The target is dihydrofolate reductase from Actinomycetes, the enzyme that reduces dihydrofolate to tetrahydrofolate.

Its sequence is: MTVSLVWAQDLAGAIGKAGTIPWRVPEDMARFTSLTGTGTVIMGRKTWESLPTKFRPLPRRRNVVVTRNATFDAPGAEVVSGVREALDLVGGDASIMGGGQIYTSALDFATELRVTEIDVLVDGADAFAPEIDIDVWTVAARGDWETSKTGTRYRFVDYRRVSE

The starting design, a helical minibinder of 67 residues, is: QSEISYRLMFAAAFDAFLEAYAKLGKKERDEKTIRKMAREIAKEFGMDEEDFEDFFDFFLEKVKKNQ

Here is the predicted structure of the unmutated complex.
Amino acid sequence: MTVSLVWAQDLAGAIGKAGTIPWRVPEDMARFTSLTGTGTVIMGRKTWESLPTKFRPLPRRRNVVVTRNATFDAPGAEVVSGVREALDLVGGDASIMGGGQIYTSALDFATELRVTEIDVLVDGADAFAPEIDIDVWTVAARGDWETSKTGTRYRFVDYRRVSE
Amino acid sequence: QSEISYRLMFAAAFDAFLEAYAKLGKKERDEKTIRKMAREIAKEFGMDEEDFEDFFDFFLEKVKKNQ
């Protein structure tokens, strides 16, 4: 069973500033689309609400929304109260789509981290990825730095739990 | 918008492009026709022109691989 956390961050772990992304790397967006494919996606309520209403749920995927609101109405998705409940419900492979609070809650359950490193340092960032504890996580694959069509450098770094 | 909401929107748009592409007849699958179709769908997702052009490049690459 594979439980993947997927995010992109700058060199200091920033994932956002004032509700936006201060970089533009189309290659990362394409990779995200490929990684989530037609599988199961797990997201927080705010992330669900960010989808245009016409495209809720995310098509061709099992959508699970995590919220403490027991009466939350998410047509086309399954609503649960926590990440553990979401994973028990799914009983199989899943991709965790954040936001930041959901990533933090999911770290103990994750089997892999699929991280895109963006070669910038965002000034005034206010949202951050969870810290990756190198006693727990080891690099399974590290891509070379590449230059995006936008000029920004990026690389893909995959982590898995340290084997005994 | 957060990074996560953009990524989800793009994933949903990609699936919409694929669905519409599958409905095109063989004579309607030239790049000009595909681009026109995809641009109309992108407007429904609120994509600006820069986002559309970048995203369309990846879509076009995908469908060429499947020929």

The site on the target combines hydrophobic side chains, including M29, F32, L51, F55, L58 and M97, with charged ones such as R24, D28, K54 and R61. All structures and outcomes here are computed, so they are plausible predictions that no measurement has confirmed. Each trial mutates the best binder so far, called the template, and is compared with it.

Trial 1 makes F45L in helix 2, and the modelled interaction gets stronger. The starting design cannot be placed reliably on the target, so there are no old contacts to compare. The new leucine rests against target F55, where it may fit more easily than a bulkier ring. F45L is kept.

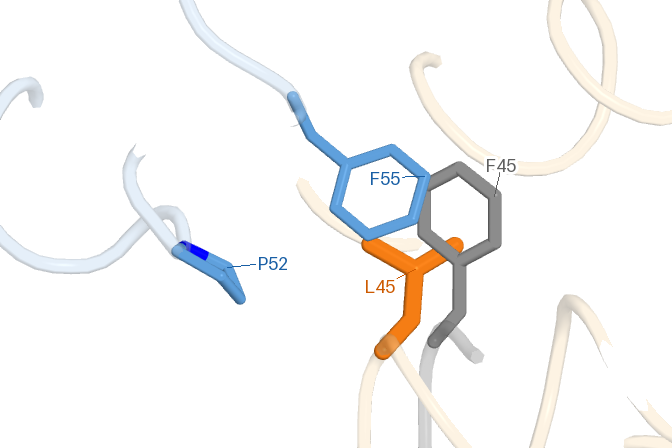
F45L near target P52 and F55, with the old side chain in gray, the new one in orange and target residues in blue. These views use one predicted model apiece and draw its polar contacts as dashes; a bond that most other predictions lack is treated as absent in the text.

Trial 2 puts A12P into helix 1, leaving the modelled interaction far weaker. The alanine only grazes target L51, F55 and L58, yet with proline the binder's placement becomes uncertain. Proline lacks the backbone NH that a helix uses for hydrogen bonding, so it probably distorts helix 1. The template keeps A12.

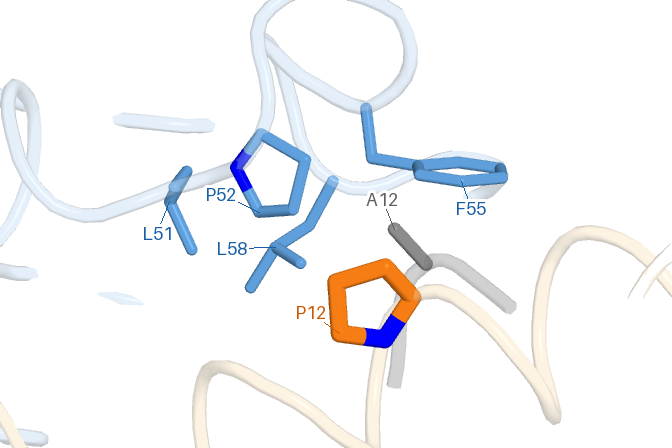
A12P with target L51, P52, F55 and L58.

With Q1H in trial 3, the modelled interaction is about the same. Either residue at the binder's N-terminus brushes target G19 and T20, and histidine also just reaches I21. Elsewhere, binder A12 settles against target F55, to no clear benefit. The mutation is not kept.

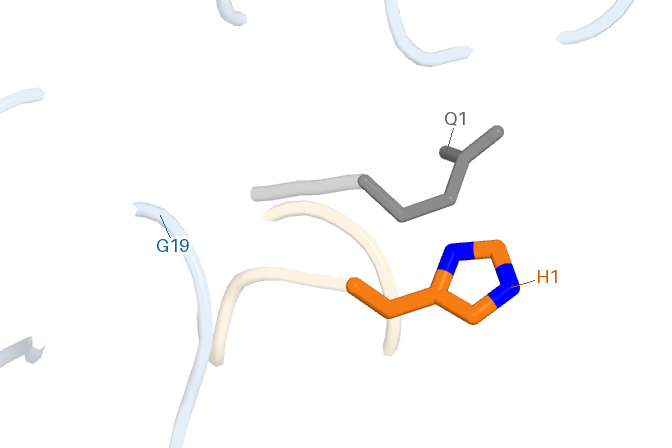
Q1H beside target G19, with the old binder laid onto the new pose.

Trial 4, E50Q in helix 3, leaves the modelled interaction essentially unchanged. Glutamine still lies against target R24 but, being neutral, loses the salt bridge. Binder D54 also loses its bridge to that arginine while binder D48 gains one, which suggests that nearby acids can substitute for each other. E50 stays.

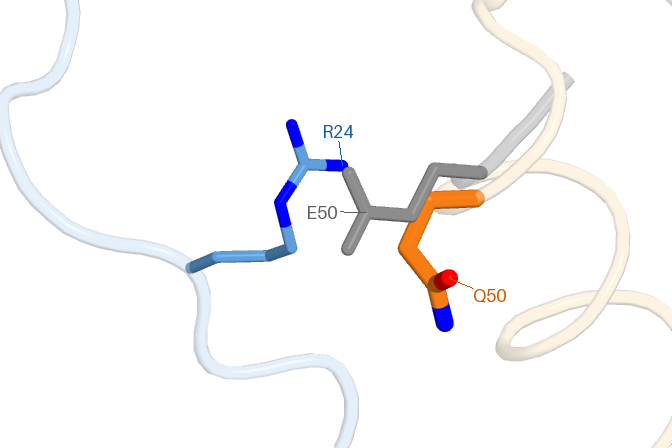
E50Q next to target R24.

In trial 5, F10H in helix 1 makes the modelled interaction much stronger. Both rings lie against target M29, and the new contacts appear elsewhere: binder A11 meets target F32, binder A12 meets target L51, and the binder's own F55 meets target M29. The smaller, more polar histidine may let the binder seat more closely. F10H joins F45L in the template.

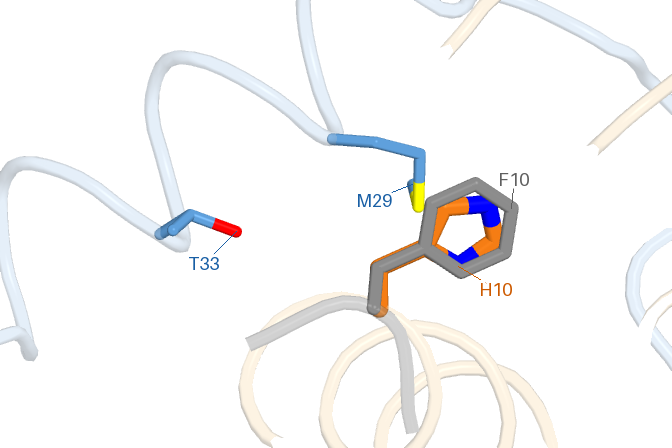
F10H with target M29 and T33.

Trial 6 tries A12L, and the modelled interaction gets much weaker. Alanine sits against target L51, while leucine reaches F55 and L58 as well. However, binder I4, L8 and A16 lose their contacts with target G98, T47 and F55, respectively. The larger side chain seems to wedge the helix away, gaining locally at the expense of its neighbours. It is discarded.

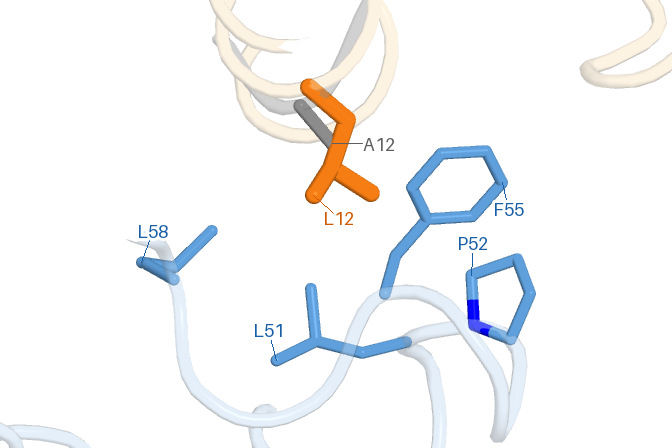
A12L among target L51, P52, F55 and L58.

Trial 7 introduces I4M near the start of helix 1, with little effect on the modelled interaction. Methionine keeps isoleucine's contacts with target F32, M97 and G98, and trades G99 for Y103. Binder A11 slips off target F32, and binder L45 off target P52. This exchange of hydrophobic side chains is not adopted.

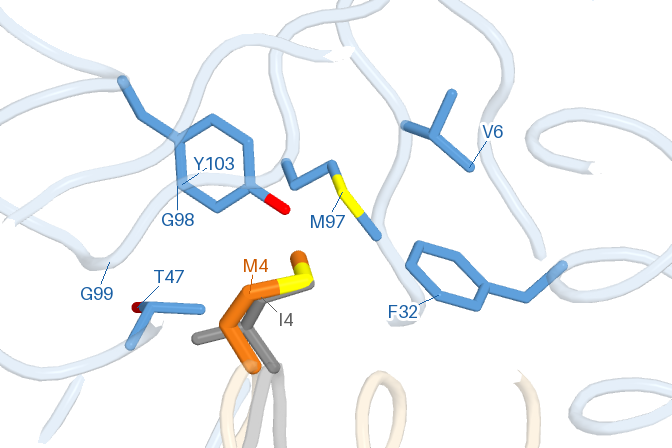
I4M surrounded by target V6, F32, T47, M97, G98, G99 and Y103.

At the same position, trial 8 makes I4S, and the modelled interaction strengthens. Serine gives up much of isoleucine's packing, but stays against target G98 and hydrogen-bonds to the backbone of target M97. Binder L45 again leaves target P52. Since methionine brings no gain, a small polar group may suit this stretch of target backbone better than hydrophobic bulk. I4S is carried forward.

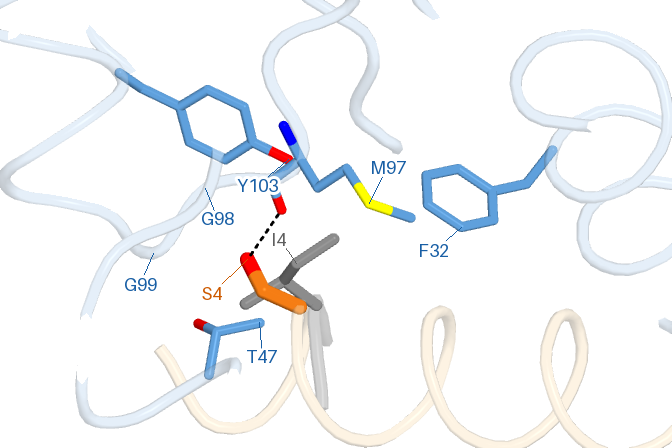
I4S with target F32, T47, M97, G98, G99 and Y103.

Trial 9 repeats A12L on the new template, and again the modelled interaction is far weaker. Leucine contacts target F55 and L58 in place of L51, while binder A16 and I41 both come away from target F55. Gains by binder E3 on target I15 and binder L45 on target P52 do not compensate. Crowding is the likely cause, and A12 remains.

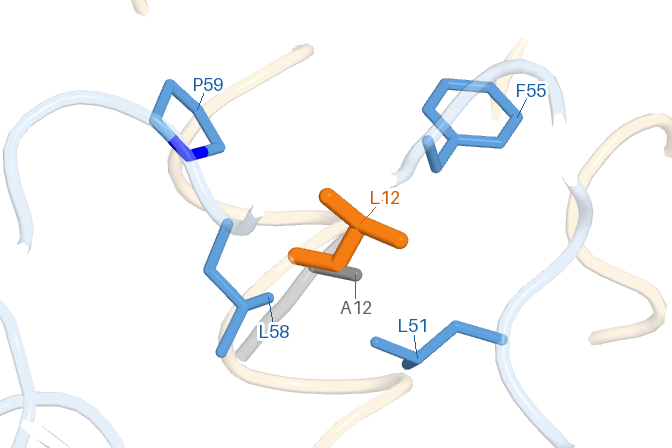
A12L beside target L51, F55, L58 and P59.

E44G, in helix 2, sharply weakens the modelled interaction in trial 10. Glutamate forms a salt bridge with target K54 and leans on target F55, whereas glycine scarcely reaches K54. Despite some new packing along helix 1, binder S5 loses its hydrogen bond to target S50, and binder A12 and I41 part from target L51 and F55. Glycine may loosen the helix as well as removing the charge pair. E44 is retained.

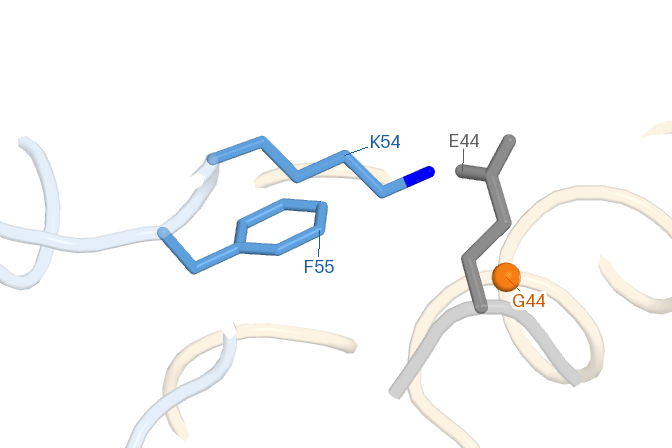
E44G with target K54 and F55.

In trial 11, F58Y in helix 3 leaves the modelled interaction about level. Either ring rests on target A30, and the added hydroxyl finds no evident partner. The template is unchanged.

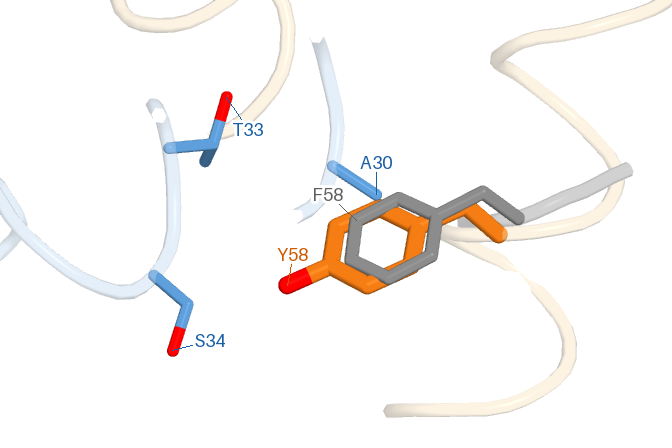
F58Y near target A30, T33 and S34.

Trial 12 makes L18T in helix 1, and the modelled interaction hardly changes. Leucine only skims target R60, and threonine has no lasting contact, so the position looks peripheral. Binder E3 gains a contact with target I15, but the mutation is not kept.

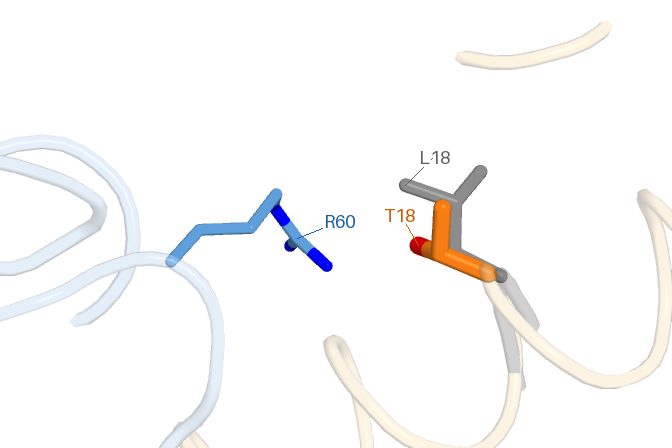
L18T and target R60.

The modelled interaction also holds steady with D15S, the helix 1 mutation of trial 13. Both residues sit against target P59, but aspartate's salt bridges to target R60 and R61 give way to a hydrogen bond with R61. That bond may help offset the loss, along with binder E3 meeting target I15 and a new backbone hydrogen bond between binder D54 and target K149. D15 stays.

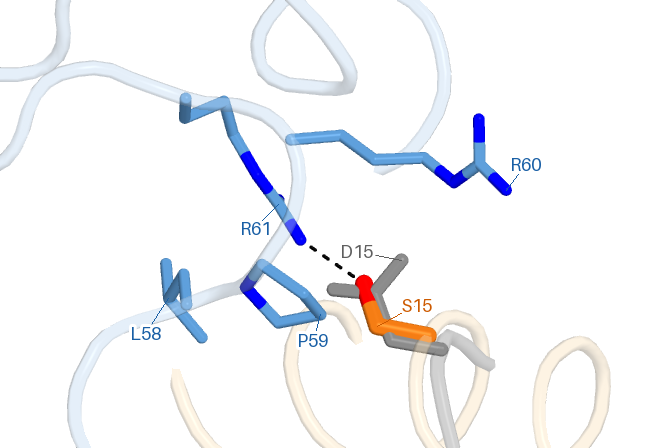
D15S with target L58, P59, R60 and R61.

Trial 14 places L8H in helix 1, and the modelled interaction becomes far weaker. Leucine nestles among target T47, L51, L58 and M97, while the histidine variant has no dependable position on the target. Burying a polar ring in such a hydrophobic pocket is probably costly. L8 is retained.

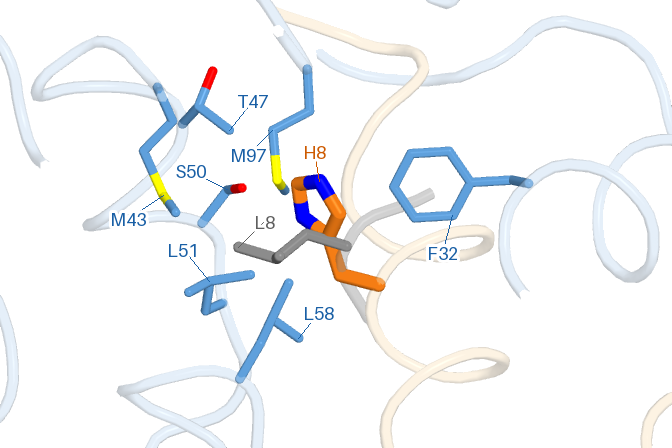
L8H among target F32, M43, T47, S50, L51, L58 and M97.

Trial 15 combines R7Q/A11L in helix 1, giving a stronger modelled interaction. Glutamine keeps arginine's contacts with target M29 and F32, loses W7 and the salt bridge to D28, and hydrogen-bonds to the backbone of target V6. Where alanine makes only glancing contacts, leucine presses against target F32, T33, T36, L58 and M97.

Elsewhere, binder L8 and E44 gain packing on target M43 and K54, and binder D54 forms a salt bridge with target K149, while binder S4 loses its hydrogen bond to target M97. Better filling of the site and the new backbone bond could both help, but neither mutation is tested alone, so the credit belongs to the pair. Both are kept.

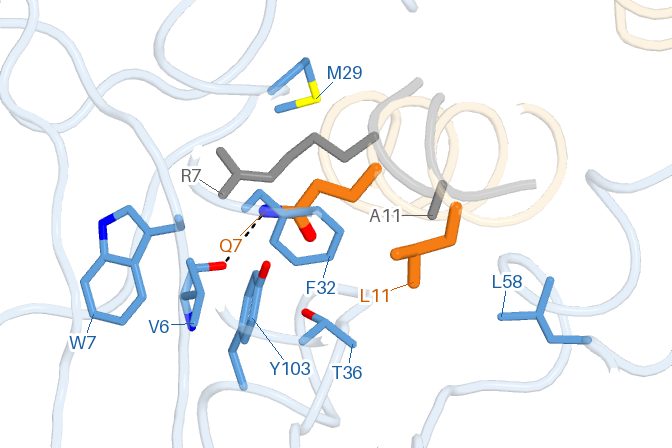
R7Q/A11L with target V6, W7, M29, F32, T36, L58 and Y103.

With Y6P in trial 16, the modelled interaction weakens greatly. Tyrosine covers target I21 and M29, and proline retains only I21. Binder S2 and E3 pick up contacts with target E49 and K46, suggesting that proline bends or shifts the start of helix 1. The template keeps Y6.

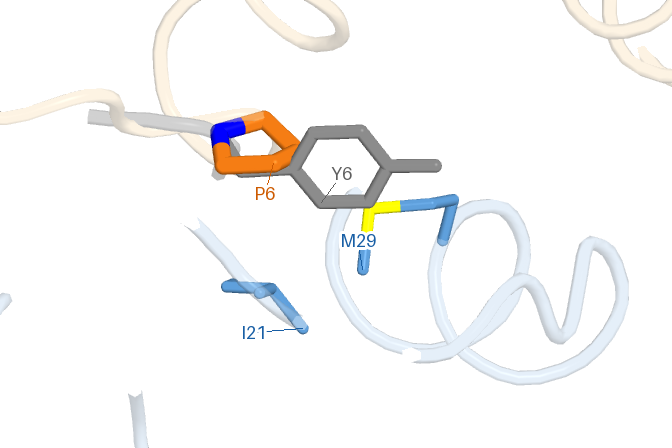
Y6P beside target I21 and M29.

The best design is the one from trial 15, carrying I4S/R7Q/F10H/A11L/F45L. Its modelled interaction is far stronger than the starting design's, and its interface is predicted with confidence.

The final sequence is: QSESSYQLMHLAAFDAFLEAYAKLGKKERDEKTIRKMAREIAKELGMDEEDFEDFFDFFLEKVKKNQ

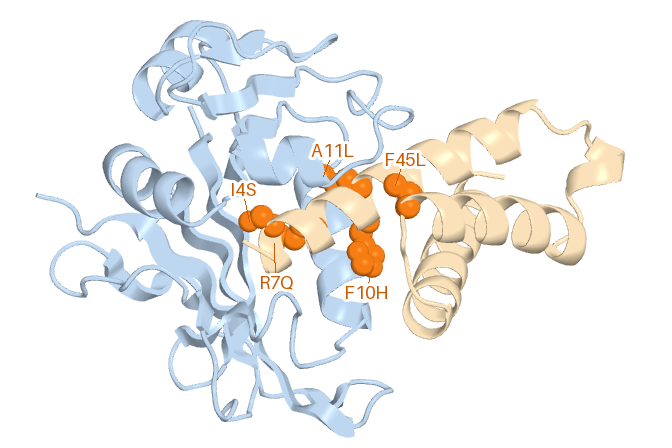
The whole final complex, with the target in pale blue, the binder in pale orange and side chains that differ from the start as orange spheres.

Against this target, the predictions favor a binder whose intact first helix carries most of the interface. They favor leucine at binder position 8, against target M43, L51, L58 and M97, and the pairing of glutamine at 7 with leucine at 11. Position 4 does best with a small polar serine, which in the final design hydrogen-bonds to the backbone of target G98. Histidine is preferred to phenylalanine at 10, and a small alanine suits 12.

On helix 2, the predictions favor L45 against target F55 and an acidic E44 beside target K54. Helix 3 offers acids to target R24 and K149, although the charge at binder position 50 appears dispensable, as does that at 15 in helix 1. Binder positions 1, 18 and 58 tolerate the mutations tried. The changes to avoid, by these predictions, are proline at 6 or 12, bulk at 12, a polar ring at 8 and glycine at 44.